# Side-chain replacements in a minibinder against ribosomal protein uS17

The target was the small ribosomal subunit protein uS17 of Blochmanniella pennsylvanica.

Target sequence: MSDRIRILLGRVCNKKMNKSVVVSIERLIKHSTYEKFIKRTTKLHVHDPNNETNVGDLVEVQECRPISKTKSWILTSIIKKSNF

Starting binder sequence: SEYKEEQMFNIFVLMYKYAMENNERMHEFLAKLMKEYRERAERGESSEEIIRFFDRKMEEMERKLEEMPEEESREFKEMFRQMKEEYEAIKRQ

Folding the sequences together gives this model.
Amino acid sequence: MSDRIRILLGRVCNKKMNKSVVVSIERLIKHSTYEKFIKRTTKLHVHDPNNETNVGDLVEVQECRPISKTKSWILTSIIKKSNF
Amino acid sequence: SEYKEEQMFNIFVLMYKYAMENNERMHEFLAKLMKEYRERAERGESSEEIIRFFDRKMEEMERKLEEMPEEESREFKEMFRQMKEEYEAIKRQ
Repeated sequence: MSDRIRILLGRVCNKKMNKSVVVSIERLIKHSTYEKFIKRTTKLHVHDPNNETNVGDLVEVQECRPISKTKSWILTSIIKKSNF
Repeated sequence: SEYKEEQMFNIFVLMYKYAMENNERMHEFLAKLMKEYRERAERGESSEEIIRFFDRKMEEMERKLEEMPEEESREFKEMFRQMKEEYEAIKRQ
């Protein structure tokens, strides 16, 4: 039984209007057929309440109670600002 | 430089995410690694200095995995071997 809150790391790939961003999450999955690791990318809609991120930033996001039906992730920190 | 440094750091980030579900000891190790990287970057260490830090951490991870019981380490070792190959390829660029 896991009580751990899901925390993910990803890169901001789009900024949307007013405090919403799209974050690209890259992770490793073991391919069952070839028994090698492949990268899979998922995109999340993340609440950025202080509008502090830019495209390219490496960010930490946390699962939270739904803010809307489609948005249940919130920005927790910026790990590394992009060099733009 | 900074491009190479970022590619190498991304290898550690991928391993960190994998460890979160698969190996608590390596997860803790990688969490500390990412914190140390941030501190070193903030105090202005060069890409060359940071790459040497990453190299030491890769060697340290390999030693820790060798010290673990096989049942605990086997799946992480498989992932690590593949990621180390990618890491070394980035260094050679």

All structures and changes in binding described here were predicted by computation, and none was measured.

(1) The predicted outcome of E6→D with K17→V, both in the binder's first helix, was a gain in binding. E6 had only rested against target K80, whereas the shorter D6 formed a salt bridge with it. V17 gave up the lysine's hydrogen bonds to the backbone of target L9 and E26 and lay against R27. The new charge pair may have outweighed that loss, but neither replacement was tested alone. This candidate became the template, the best design so far, on which further replacements were made.

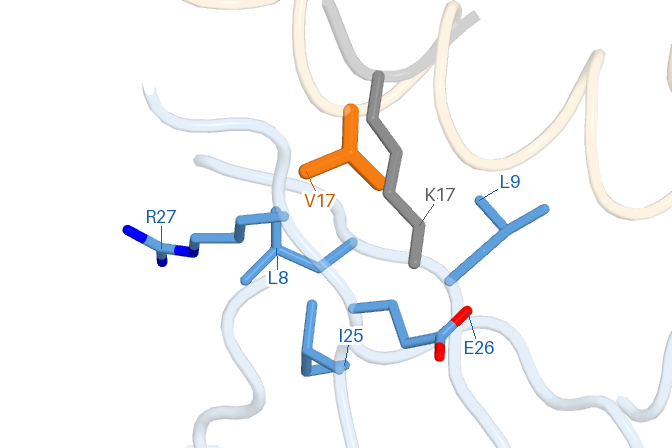
K17→V beside target L8, L9, I25, E26 and R27, with the old side chain gray, the new one orange and the target's residues blue. In every panel, a dashed line is a polar contact in that particular model; the text follows the consensus of the predictions, so the two can differ.

(2) Modelled binding by the E2→T, M20→Y variant resembled that of the template. T2 lost a hydrogen bond to target N83. Where M20 had touched target I7 and L8, the tyrosine lay along R4, R6 and I7 and made hydrogen bonds with R4 and I5. Gains and losses may have cancelled, and the template was kept.

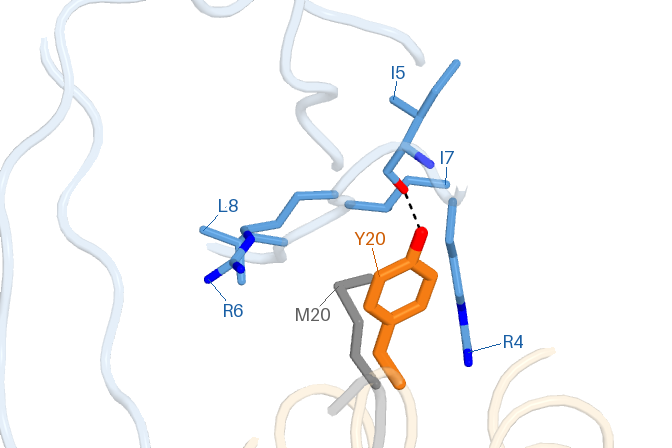
M20→Y beside target residues R4 to L8.

(3) For V17→N with R38→K, the prediction was an improvement on the template. Valine had offered target R27 only a nonpolar surface, whereas N17 touched target L8 and hydrogen-bonded to the backbone of L9 and E26. A short amide, able both to donate and to accept, suits exposed strand backbone. In the second helix, K38 kept the arginine's bond to the backbone of target I78 and added one to S77. Either replacement could have contributed, and both were carried into the new template.

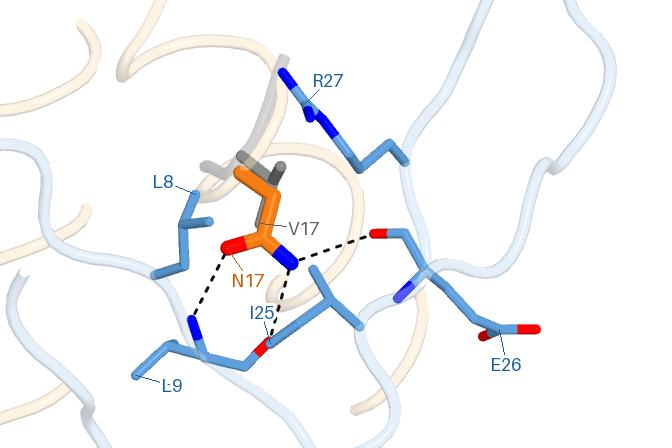
V17→N beside target L8, L9, I25, E26 and R27.

(4) The interaction made by the E24→P, M34→I variant was predicted to keep the strength of the template. Proline removed the salt bridge from binder position 24 to target R4 and scarcely reached that residue. I34 preserved the methionine's nonpolar contact with target L9 and added one with I79. With no net benefit, the pair was not adopted.

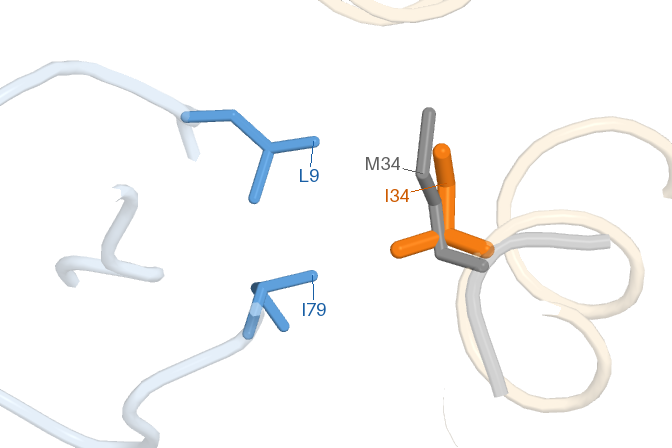
M34→I beside target L9 and I79.

(5) The variant carrying Y16→E and E24→D behaved in the prediction as a compromised binder and was set aside. The ring of Y16 had covered target L8 and L9, but glutamate reached only L9, and the shortened D24 lost its salt bridge to target R4. Placing a charge where a ring had shielded two leucines was a plausible cost, although this candidate alone could not separate the two effects.

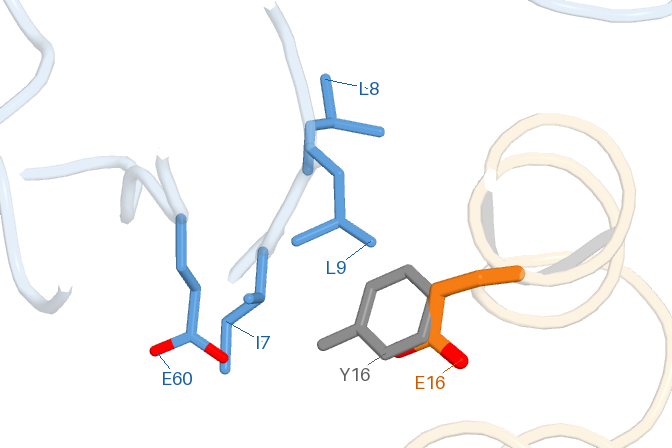
Y16→E beside target I7, L8, L9 and E60.

(6) The computed outcome of D6→W with Y37→W was a loss of binding, so the template stood. W6 lay against target R11 and K80 but could not reproduce the aspartate's salt bridge. W37 met target I79 and K80 as the tyrosine had, while binder K38 lost its hydrogen bond to target S77. Added aromatic bulk apparently did not repay the missing polar interactions.

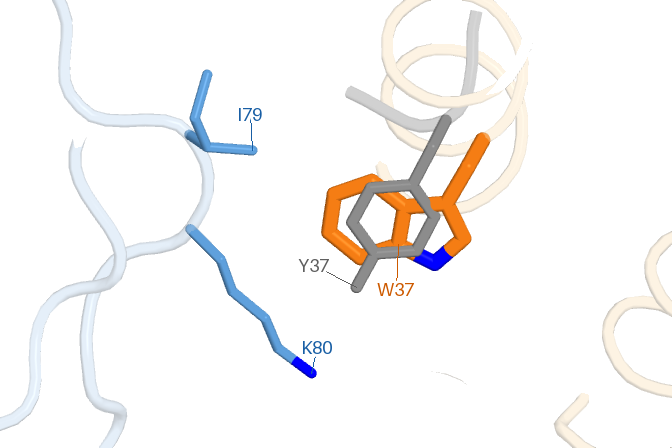
Y37→W beside target I79 and K80.

(7) Predicted binding by the N17→D, K38→S variant trailed that of the template, which was retained. D17 formed a salt bridge with target R27 in place of the backbone bonds to L9 and E26. Although similar to asparagine in size, aspartate lacks its side-chain hydrogen-bond donor. S38 exchanged the lysine's bonds to target S77 and I78 for one to the backbone of I79, so either site might have been responsible.

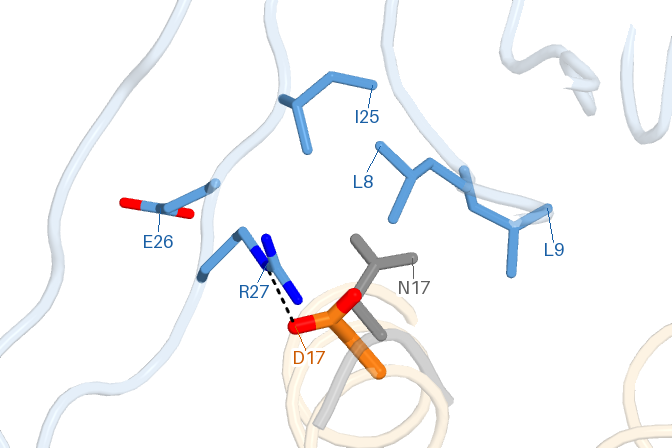
N17→D beside target L8, L9, I25, E26 and R27.

(8) For V13→I with L14→Y, the prediction was no real change from the template. I13 kept the valine's contact with target L58 but lost L9. Y14 retained the leucine's contacts with target E26, L28 and K39, reached R27 and hydrogen-bonded to E26. This partly polar surface seemed to accommodate a tyrosine, but neither replacement was carried forward.

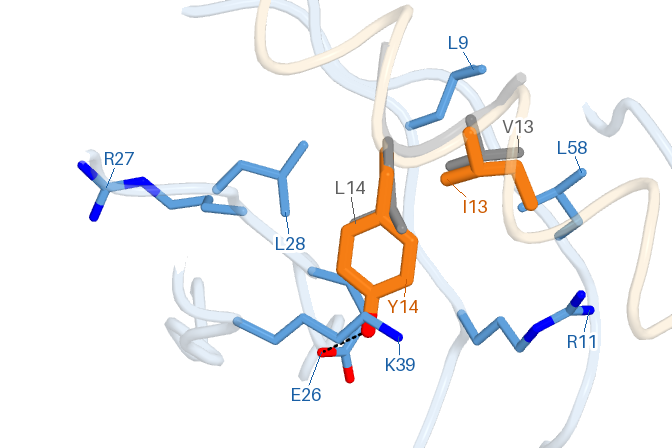
V13→I and L14→Y beside target L9, E26, R27, L28, K39 and L58.

(9) The modelled interaction of the D6→L, M34→L variant lost strength against the template, and the candidate was dropped. L34 touched target L9 just as the methionine had, whereas L6 made no lasting contact with the target. The missing salt bridge to target K80 was therefore the likelier cause, in agreement with candidate 6.

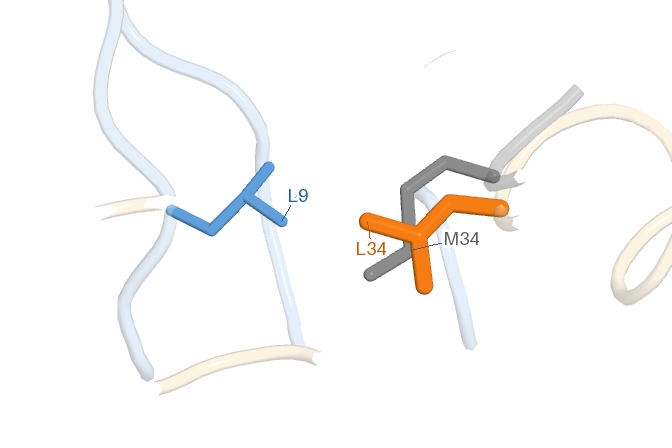
M34→L beside target L9.

(10) The Y16→H, E78→K variant was predicted to behave as a binder equivalent to the template, which stayed in place. The smaller ring of H16 held target L9 but not L8. In the fourth helix, K78 put a positive charge near target K30, where the glutamate had made a salt bridge. Binder E75 took over that pairing, which may have cushioned the charge reversal.

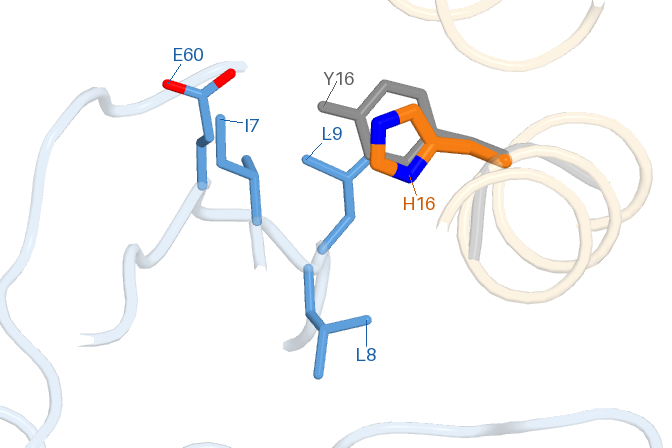
Y16→H beside target I7, L8, L9 and E60.

(11) The predicted outcome of Y16→R with N17→Q was a loss of binding, and neither was kept. R16 stayed on target L9 and gained a salt bridge to E60, but both new residues lost touch with L8. Q17 bonded to the backbone of target L9 but no longer to E26, and binder M20 withdrew from target R4, R6 and L8. The longer amide may have fitted this site less well than asparagine.

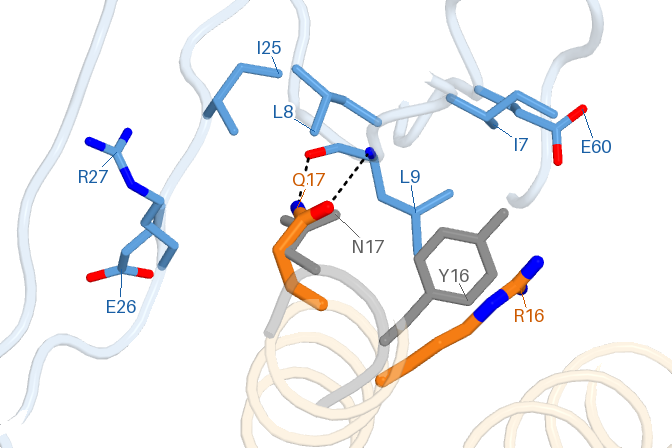
Y16→R and N17→Q beside target L8, L9, E26 and E60.

(12) Computed binding by the V13→F, N17→I variant fell far behind that of the template, and the pair was discarded. F13 kept target L9 but lost L58, while I17 leaned on target R27 without the asparagine's backbone bonds. Because valine at position 17 had been tolerated in candidate 1, the size of the loss may also have reflected the bulky ring at position 13.

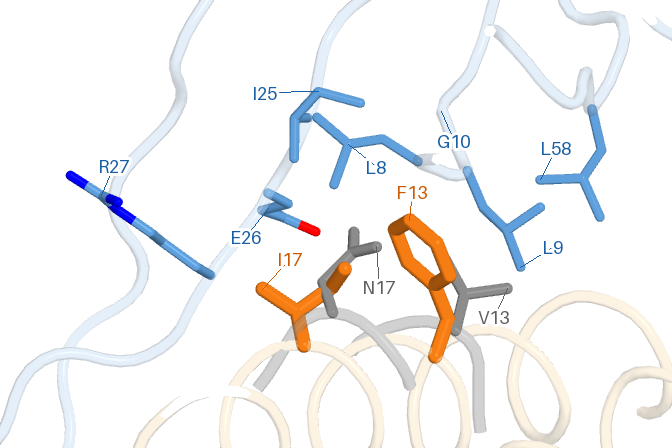
V13→F and N17→I beside target L8, L9, E26, R27 and L58.

(13) For E24→D with H27→T, binding was predicted to be essentially unchanged, and the template remained. Both the glutamate's salt bridge and the histidine's glancing contact with target R4 disappeared, while binder N23 gained a hydrogen bond to R4. The bridge thus seemed dispensable, which pointed to Y16→E as the more probable liability in candidate 5.

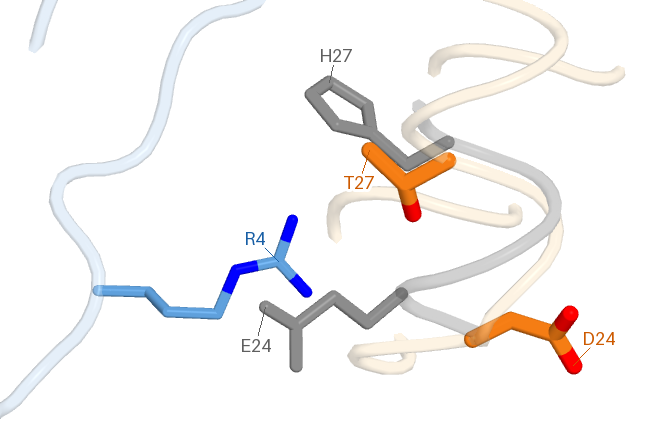
E24→D and H27→T beside target R4.

(14) The interaction made by the L14→Y, E75→K variant kept the predicted strength of the template without displacing it. Y14 again added a hydrogen bond to target E26 while preserving the leucine's contacts. E75 had only grazed target F37, and K75 had no stable partner. Taken with candidate 8, this suggested that the extra hydrogen bond brought little, perhaps because water could already satisfy the glutamate.

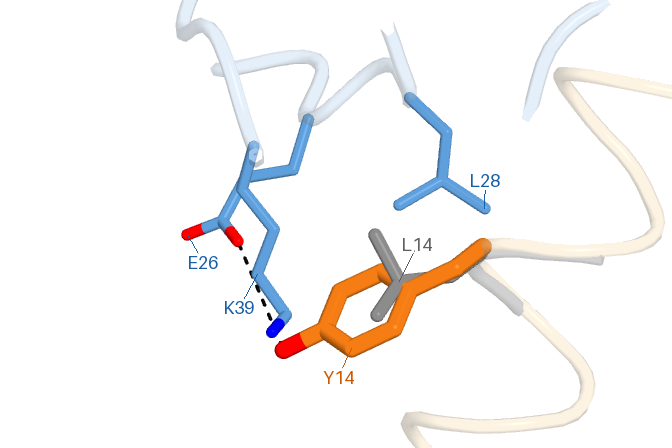
L14→Y beside target E26, L28 and K39.

(15) The variant carrying Y18→I and M20→F was modelled as a poorer binder and was not retained. I18 still touched target L28 and F37. F20 kept target R4 and R6, adding I5 and a hydrogen bond from its own backbone to R4, but left I7 and L8. That shift from strand to loop, or the smaller side chain at position 18, may have been costly; the contacts did not settle which.

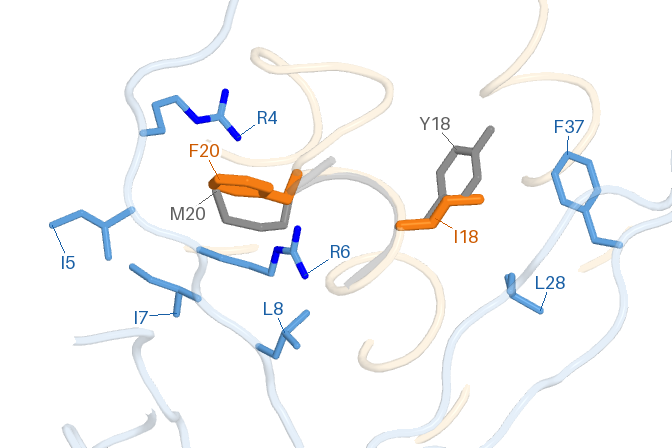
Y18→I and M20→F beside target R4 to L8, L28 and F37.

(16) The computed outcome of F9→Y with E24→L was weaker binding, leaving the template unchanged. Y9 kept target L58 and added I79, whereas L24 lost target R4, and binder M20 separated from target R4, R6 and L8. Since the R4 salt bridge had been lost harmlessly before, and binder E2 and E5 gained bridges to target K80, the contacts offered no clear explanation.

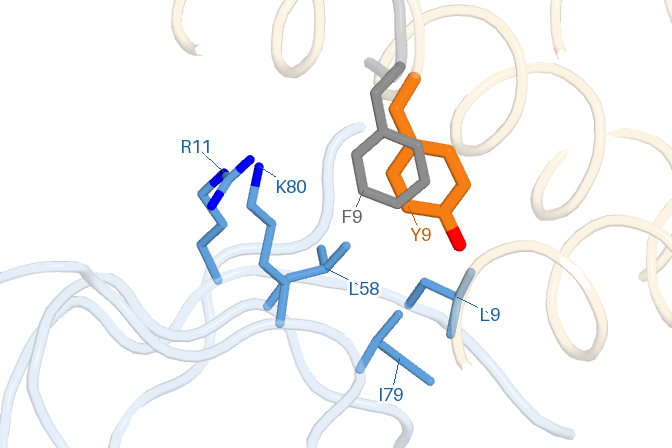
F9→Y beside target L9, R11, L58, I79 and K80.

(17) Predicted binding by the L14→F, Y18→L variant trailed that of the template by a wide margin, and neither replacement was adopted. F14 met the same target residues as the leucine, but L18 lost the tyrosine's hold on target L28 and F37. As a ring had been tolerated at position 14, uncovering this hydrophobic patch was the more likely cause.

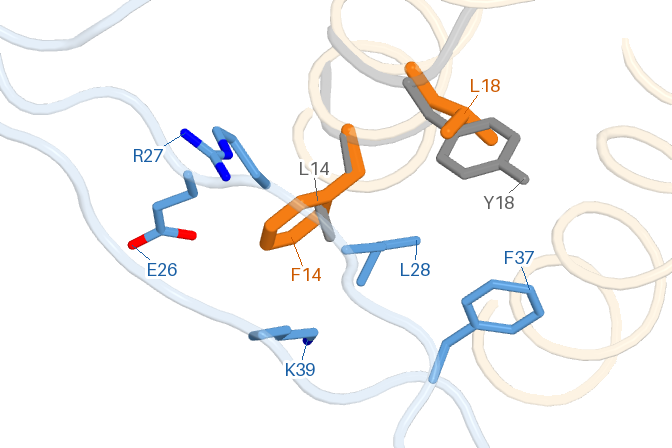
L14→F and Y18→L beside target E26, R27, L28, F37 and K39.

The best design overall was candidate 3, which differed from the starting binder by E6→D, K17→N and R38→K. It was predicted to bind far better than the start, with a confidently modelled interface.

Final binder sequence: SEYKEDQMFNIFVLMYNYAMENNERMHEFLAKLMKEYKERAERGESSEEIIRFFDRKMEEMERKLEEMPEEESREFKEMFRQMKEEYEAIKRQ

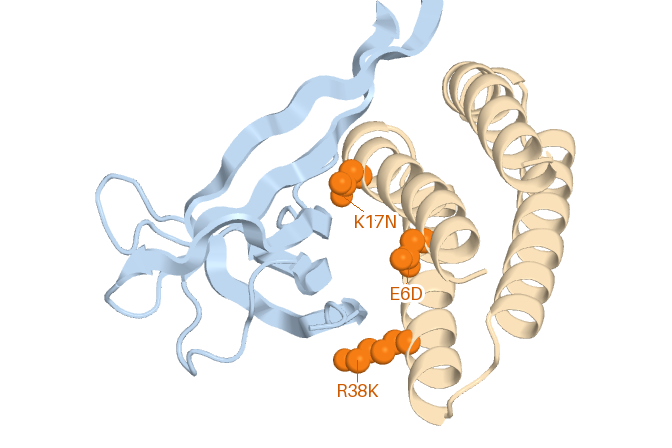
The final complex, with the target pale blue, the binder pale orange and the side chains that differ from the start shown as orange spheres.

Taken together, the predictions favored a binder whose first helix laid nonpolar side chains across the target's strands, with short polar residues at specific sites. These were aspartate at position 6, paired with target K80, and asparagine at 17, bonded to the backbone of target L9 and E26. Around them, the favored design placed F9 and a compact V13 on target L58, a ring at 16 over target L9, tyrosine at 18 over target L28 and F37, and methionine at 20 along target R4 and R6 to L8. Position 14 accepted leucine or tyrosine. In the second helix, Y37 and K38 engaged target S77 to K80, and in the fourth, M79, Q82 and M83 completed the cover of target L28 and F37.

The predictions disfavored candidates with a hydrophobic residue at binder position 6, phenylalanine at 13, glutamate or arginine at 16, aspartate, glutamine or isoleucine in place of N17, or an aliphatic residue at 18. The salt bridges from binder E24 and E78 appeared replaceable, and extra contacts did not reliably improve predicted binding. Because every candidate carried a pair of replacements, these preferences for individual positions remained inferences.